Researcher: A methionine in a target loop lies against three side chains of our starting nanobody. The target is a TfoX N-terminal domain-containing protein from Hyphomicrobiales, possibly just one domain of it.

Target sequence: MTARKPTSAAPEAETRLYAAAVAATEGCELKGATMPYTSINGNMYSFLDKNGVVAIRLGEAERVELGQIGGEPYVHESGAAMKEYMSLPSSILADGKSAAGWLTRSLAFAATLKPKATARSKKA

Starting nanobody: QVQLVESGGGLVQAGGSLRLSCAASGLTISDAIMGWFRQAPGKEREFVAAIDRDGDTEYADSVKGRFTISRDNSKNTQYLQMNSLKPEDTAVYYCAALVEVETEEGGFTLYWGQGTQVTVSS

Folding the sequences together gives this model.
């Protein structure tokens, strides 16, 4: 009964690094099971895809800055570019202080967005 | 119940123009990344164009300068203006919407329309 649904989760190392980066970042809460992610006010702002890529949502200035140090625009598996999201370089993900810094900036950007209804339902 | 319904496809001579429309229901298009994809016989579906939440656009290299994606948020409809059409543009064109949906599994859903045929004769 143990491995009933081995989902298409990301590689273990990147899963641990992303979870650790989220845990180290004030105000961030890790969500999701198959695809770990973070959100605020119904707006997702980071996630770990099944290939081990961490993507973070940023404003334009921060996207340019991250691009200068190895971040790339995130491309969905369908081929659609998701221009608000940048890949987080693996060297940054592996450095917990750097990863937490970028997640803090991503959270700050997402907090400016219009709140959205979410699919959660724990409303009593 | 998200639905995407394309219209405006058809037969056109090379050098001609068509305008595709995609009417959405069950989602607000300004909250999604909206796009167009196409699939020619015997080929994989390929990206054509996208317009993001901020209205910024992106195009496949093969269509830059000839195709223009746009949207009318008041009609919840996106468009693809296709000019200077070539026989190589012949394909079924699909409307797509990439939506962040927070779920227990994680957070993206890609919705597809049923497709509209575009045939460019030489």
């Amino acid at each position: 009964m143990t491995a009933r649904k081995p989902t298409s989760a990301a590689p273990e190392a990147e899963t641990r690094l992303y979870a650790a980066a989220v845990a180290a970042t004030e105000g961030c809460e890790l969500k999701g099971a198959t695809m770990p992610y973070t959100s605020i006010n119904g707006n997702m702002y980071s996630f770990l895809d099944k290939n081990g890529v961490v993507a973070i949502r940023l404003g334009e200035a921060e996207r340019v800055e991250l691009g200068q140090i190895g971040g790339e625009p995130y491309v969905h598996e369908s081929g659609a570019a998701m221009k608000e999201y940048m890949s987080l370089p693996s060297s940054i993900l592996a450095d917990g202080k750097s990863a937490a810094g970028w997640l803090t900036r991503s959270l700050a950007f997402a907090a400016t967005l219009k709140p959205k209804a979410t699919a959660r339902s724990k409303k009593a | 119940q998200v639905q995407l319904v394309e219209s405006g496809g058809g037969l056109v001579q090379a050098g001609g123009s068509l305008r595709l429309s995609c009417a959405a229901s069950g989602l607000t298009i300004s909250d999604a990344i909206m796009g167009w994809f196409r699939q020619a016989p015997g080929k994989e579906r390929e990206f054509v164009a996208a317009i993001d939440r901020d209205g910024d656009t992106e195009y496949a290299d093969s269509v830059k300068g000839r195709f223009t994606i746009s949207r009318d948020n008041s009609k919840n409809t996106q468009y693809l203006q296709m000019n200077s059409l070539k026989p190589e543009d012949t394909a079924v064109y699909y409307c797509a919407a990439l939506v962040e949906v927070e779920t227990e599994e994680g957070g993206f859903t890609l919705y597809w329309g049923q497709g509209t045929q575009v045939t460019v004769s030489s």

Modeller: That is target M82, touched by binder I33, L98 and F108, numbering sequentially along each chain. The binder's CDR3 also forms backbone hydrogen bonds with target A33, T34 and M35. All structures and binding effects here are computed, and none is measured.

Researcher: The first step makes two CDR3 mutations, F108L and T109A. What happens?

Modeller: There is a large predicted gain, and this becomes the baseline. Binder L108 fills the same hydrophobic pocket as the phenylalanine, formed by target M35, M44, F47 and M82. Position 109 has no steady contact either way. Elsewhere, binder D52 and D54 gain salt bridges to target K83, while binder E100 loses its hydrogen bond to target Y85. The smaller leucine may fit more comfortably, though the two mutations cannot be separated.

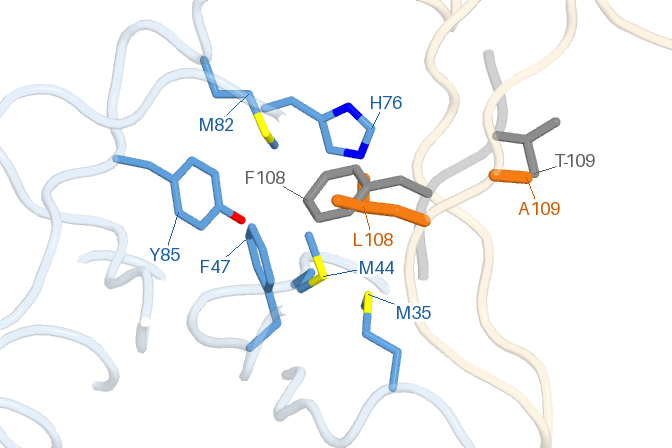
F108L and T109A near target M35, M44, F47 and M82, with old side chains gray, new ones orange and target residues blue. In every panel, a dashed line is a polar contact in that particular model; the text goes by what most predictions agree on, which may be fewer bonds.

Researcher: What about I33P in CDR1 with L98P in CDR3?

Modeller: Predicted binding is sharply reduced, so the baseline stays. Both original side chains lie against target M82, and neither proline does. Binder P33 only grazes target A80, while P98 retains target H76. Uncovering the methionine probably costs hydrophobic packing, and proline may also distort the binder's backbone.

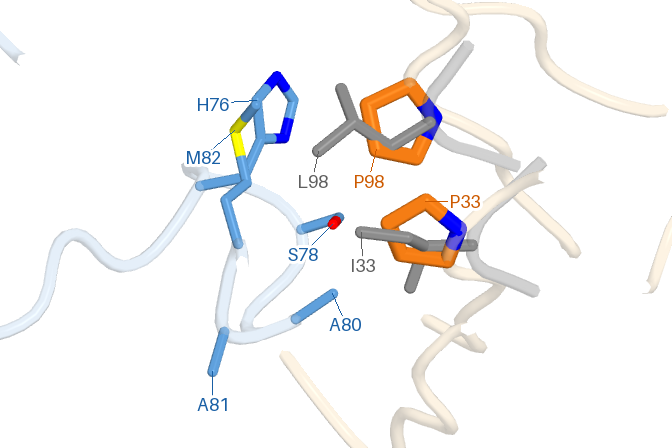
L98P and I33P with target H76, S78, A80, A81 and M82.

Researcher: And I29V in CDR1 with E58Q in CDR2?

Modeller: The pair ranks higher and is carried forward. Position 29 stays clear of the target. Binder E58 has no steady contact in the baseline, whereas Q58 hydrogen-bonds to the backbone of target G79 and A81 and rests against A80 and A81. An amide can donate hydrogen bonds to backbone carbonyls, which a charged carboxylate cannot, making Q58 the likelier contributor.

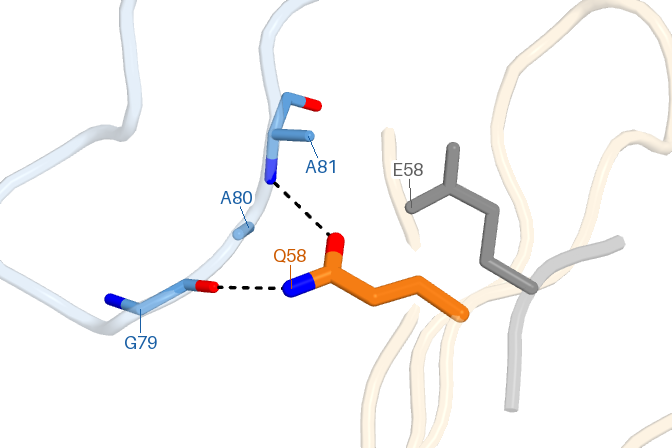
E58Q beside target G79, A80 and A81.

Researcher: How does D54H in CDR2 do with G107N in CDR3?

Modeller: The modelled interaction gets weaker, and neither is kept. Binder H54 trades the salt bridge with target K83 for a hydrogen bond to target E84, and binder D52 loses its bridge to K83 too. Binder N107 presses against target Y37, M44 and F47, where glycine makes only light contact. The lost charge pairing, or a polar amide on a largely hydrophobic surface, could explain it.

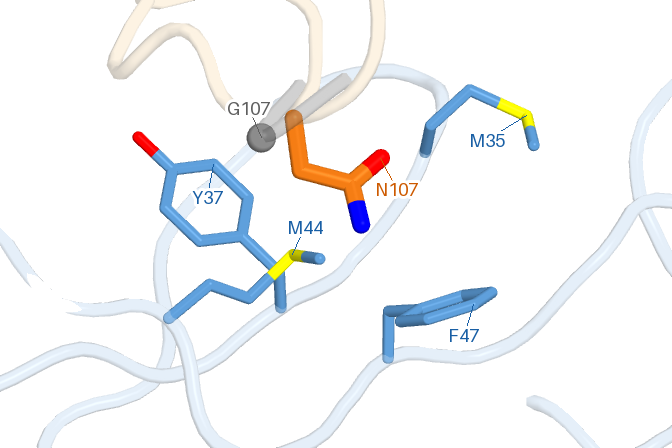
G107N with target M35, Y37, M44 and F47.

Researcher: Next come G106E and L108F, both in CDR3.

Modeller: They rank far lower and are dropped. Binder E106 skims target G32, M35 and Y37 just as glycine does, adding a charge without a partner. The restored F108 misses target M35. Binder I33 also loses target M82, and binder Q58 loses its hydrogen bond to target G79, suggesting that the disturbance spreads beyond the pocket.

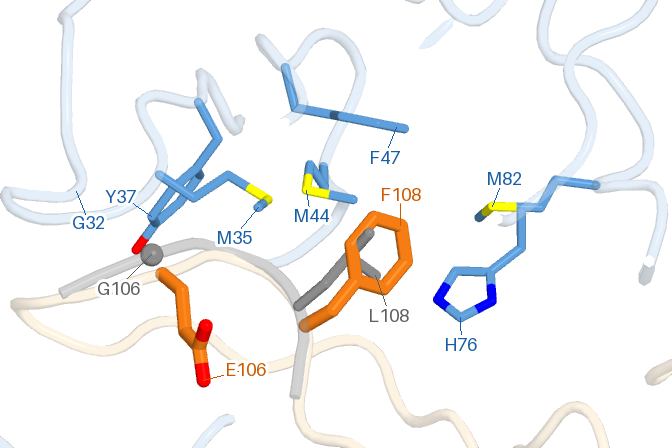
L108F and G106E with target G32, M35, Y37, M44, F47 and M82.

Researcher: What do R53W and Q58E do in CDR2?

Modeller: They bring a large predicted loss, leaving the baseline as it is. Binder R53 sits near target R57 and K116, all positively charged. Tryptophan removes that repulsion but hardly reaches R57. Binder E58 gives up the glutamine's hydrogen bonds to target G79 and A81, and the bridge from binder D52 to target K83 disappears. This fits a preference for the amide at 58, although tryptophan may share the blame.

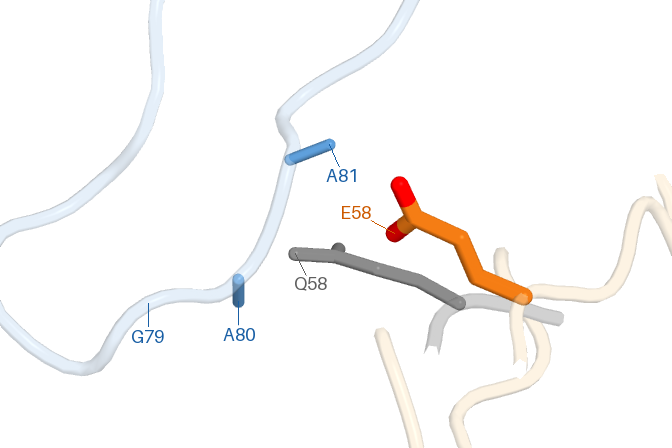
Q58E beside target G79, A80 and A81.

Researcher: How about I33M in CDR1 and E105N in CDR3?

Modeller: That step is predicted to weaken binding, so it is set aside. Binder M33 keeps target M82 and adds A80. Binder N105 preserves the backbone pairing with target A33 to M35, but an additional hydrogen bond to T34 goes, as does the one from binder Q58 to target G79. These modest changes do not clearly identify a cause.

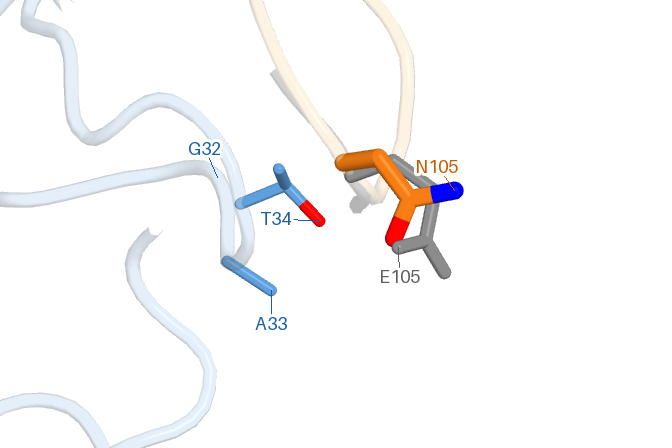
E105N alongside target G32, A33 and T34.

Researcher: And D52N in CDR2 with G106V in CDR3?

Modeller: Predicted binding is improved, giving a new baseline. Binder N52 exchanges the salt bridge to target K83 for hydrogen bonds to the backbone of A81 and K83. Binder V106 settles against target T34 and M35, where glycine offers almost nothing. A small hydrophobic group plausibly suits this spot better than the earlier glutamate, but either mutation could drive the gain.

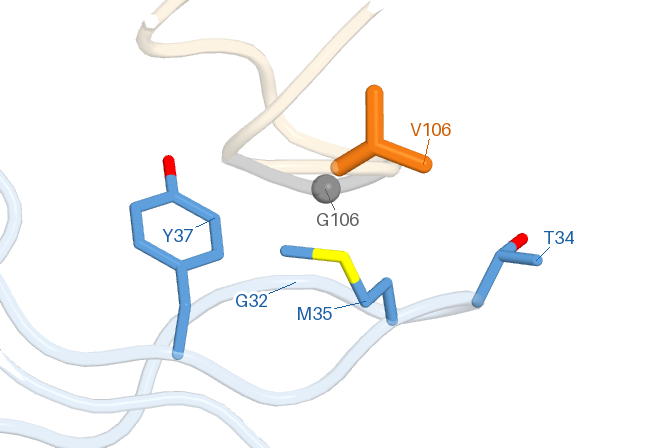
G106V with target G32, T34, M35 and Y37.

Researcher: What follows from R53E in CDR2, plus L110Y and Y111W in CDR3?

Modeller: The modelled interaction gets stronger, and all three join the baseline. Binder E53 removes the repulsion from target R57 and K116, though it only brushes K116. Where leucine scarcely meets target H76 and S78, binder Y110 lies against both and K5, also pairing with K5's backbone. Position 111 goes from no steady contact to resting on target T2 and R4. Binder N52 loses its new hydrogen bonds. Relieved repulsion and broad aromatic surfaces against the target's N-terminus may both help.

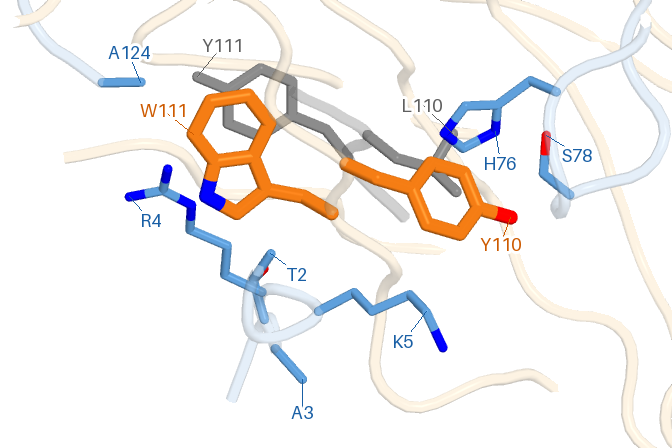
L110Y and Y111W with target T2, A3, R4, K5, H76 and S78.

Researcher: What about E102W and G107F in CDR3?

Modeller: The variant ranks far lower and is discarded. Its placement is too uncertain to assign new contacts. In the baseline, binder E102 forms a salt bridge with target K31, hydrogen-bonds to S39 and lies against Y37. Tryptophan cannot supply that charge, and phenylalanine at 107 may crowd the space beside target M35, Y37 and M44.

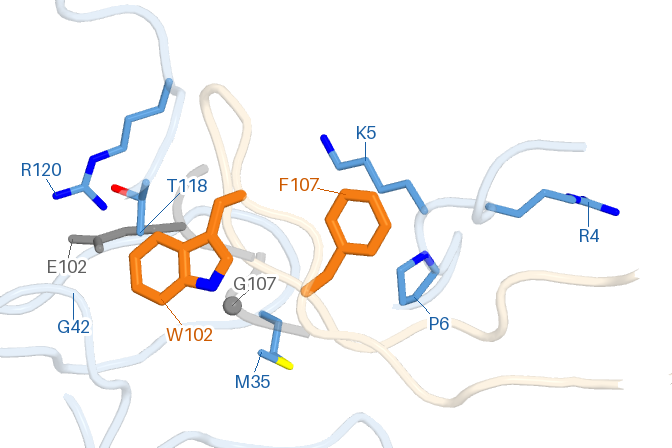
E102W and G107F with target R4, K5, P6, M35, G42, T118 and R120.

Researcher: Then D54E in CDR2 with L108W in CDR3?

Modeller: A large predicted loss results, and the baseline holds. Binder E54 keeps the salt bridge to target K83. Binder W108 retains target M35, M44 and M82 but swaps F47 for H76, and framework W112 loses target R4. With the charge pair intact, the likelier problem is a ring system too bulky to sit where leucine does.

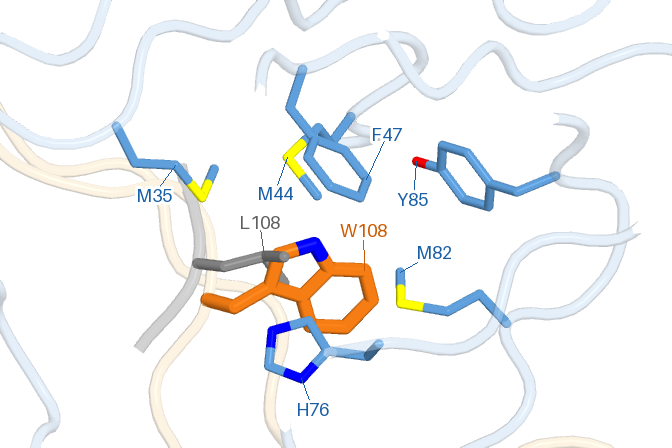
L108W with target M35, M44, F47, H76, M82 and Y85.

Researcher: How do G107A and L108F fare together in CDR3?

Modeller: Predicted binding is greatly reduced, so neither is adopted. Binder A107 packs more closely than glycine against target Y37 and M44, and F108 adds target H76 to the pocket contacts. Yet binder L98 loses target M82, Q58 loses its bond to target G79, and E102 loses its bridge to target K31. Extra bulk may gain local contact while displacing useful interactions around it.

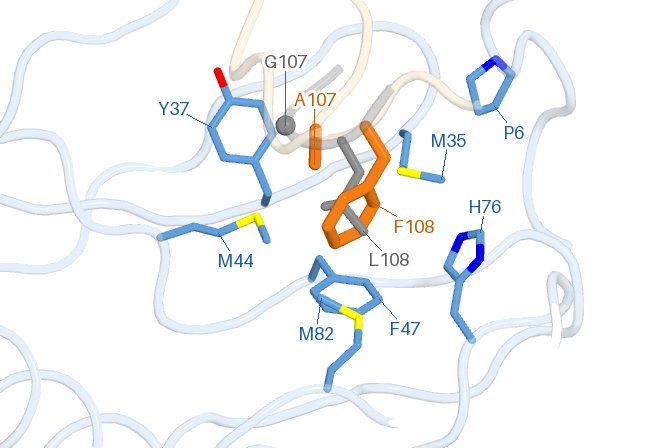
L108F and G107A with target M35, Y37, M44, F47, H76 and M82.

Researcher: And D54S in CDR2, with L98I and L108A in CDR3?

Modeller: This ranks far below the baseline and is rejected, with no reliable binding arrangement emerging. Judging from the old contacts, serine forfeits the charge that pairs with target K83, isoleucine changes the shape against target H76 and M82, and alanine probably leaves the pocket underfilled. Their individual effects are unknown.

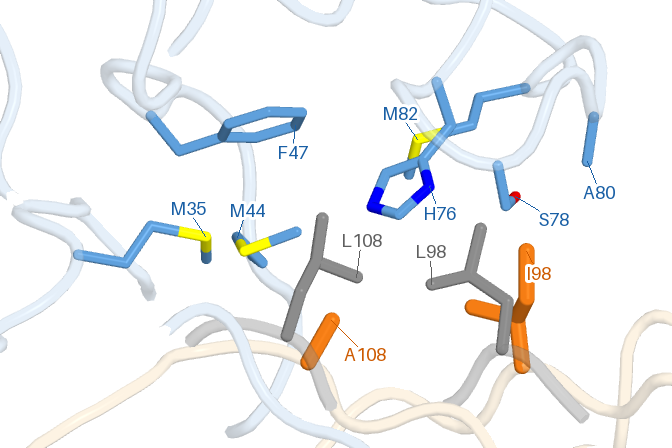
L108A and L98I with target M35, M44, F47, H76 and M82.

Researcher: What happens with T103G and G107T in CDR3?

Modeller: They are predicted to weaken binding greatly and are not retained. The model cannot place this variant with confidence. Binder T103 hydrogen-bonds to target Y37 through its backbone, which glycine could still do, but added flexibility might loosen the loop. Threonine at 107 puts a branched side chain where space may be tight.

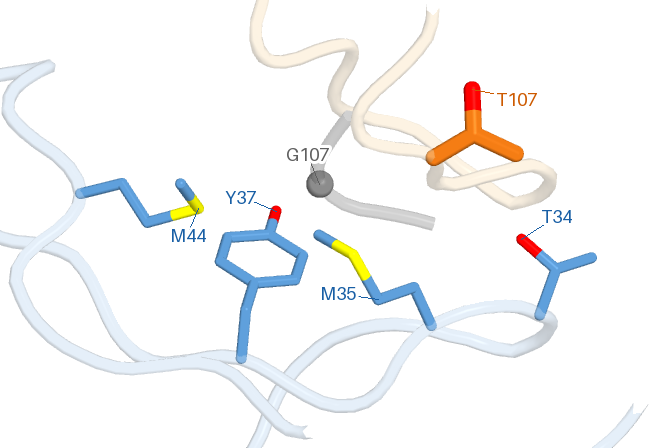
G107T with target T34, M35, Y37 and M44.

Researcher: What about E102S, E104L and L108N, all in CDR3?

Modeller: The predicted loss is large, so the baseline stands, and the new contacts are uncertain. Serine removes the charge facing target K31, and asparagine brings a polar group to the hydrophobic pocket. Binder E104 pairs with target A33 through its backbone, so the old contacts say little about leucine there.

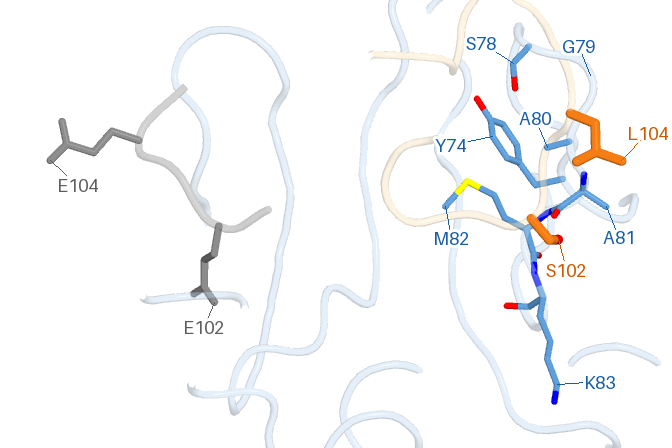
E102S and E104L, with the variant laid onto the earlier design's pose, shown with target Y74 and S78 through K83.

Researcher: And D54N in CDR2 with L108R in CDR3?

Modeller: Predicted binding is much reduced, and both are dropped. Again there is no dependable structure. Asparagine cannot form the salt bridge to target K83, and arginine would have to bury a charge among target M35, M44, F47 and M82, which is probably costly.

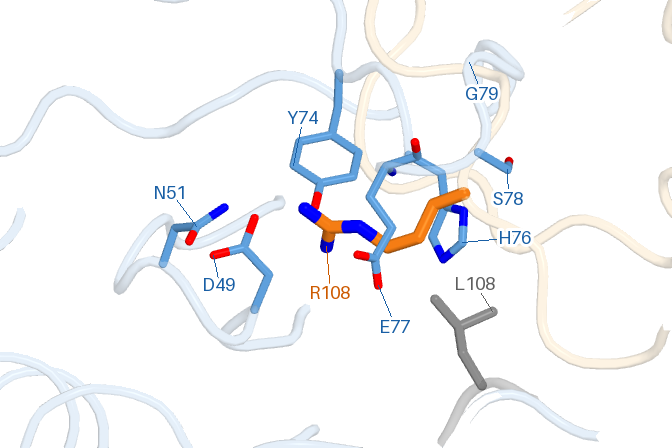
L108R, with the variant laid onto the earlier design's pose, shown with target D49, N51, Y74 and H76 through G79.

Researcher: Which design comes out best overall?

Modeller: The baseline from step nine, carrying I29V, D52N, R53E, E58Q, G106V, F108L, T109A, L110Y and Y111W. It ranks far higher than the start, and its predicted interface is confident.

Final nanobody: QVQLVESGGGLVQAGGSLRLSCAASGLTVSDAIMGWFRQAPGKEREFVAAINEDGDTQYADSVKGRFTISRDNSKNTQYLQMNSLKPEDTAVYYCAALVEVETEEVGLAYWWGQGTQVTVSS

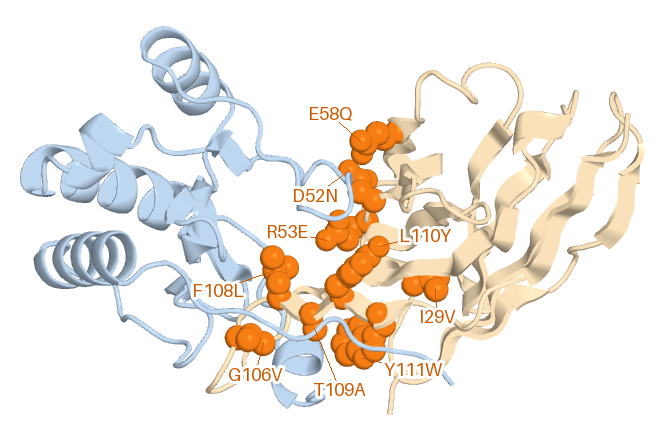
The final complex, with the target pale blue, the binder pale orange and side chains that differ from the start as orange spheres.

Researcher: So what does this target want from a binder?

Modeller: The predictions favor a medium-sized hydrophobic side chain, leucine, at binder 108, with I33 and L98 covering target M82. CDR3 pairs its backbone with target A33 to M35, supported by valine at 106 and glycine at 107. Acidic residues at binder 54 and 56 meet target K83, while those at 100 and 102 meet target K116 and K31. An amide at binder 58 suits the target backbone at G79 and A81, and aromatics at 110 and 111 accompany contact with the target's N-terminus.

The predictions disfavor aromatic, tiny or polar replacements at 108, any side chain tried at 107, prolines at 33 and 98, and removing the charge at 54 or 102. Because every step combines mutations, these single-position preferences remain inferences.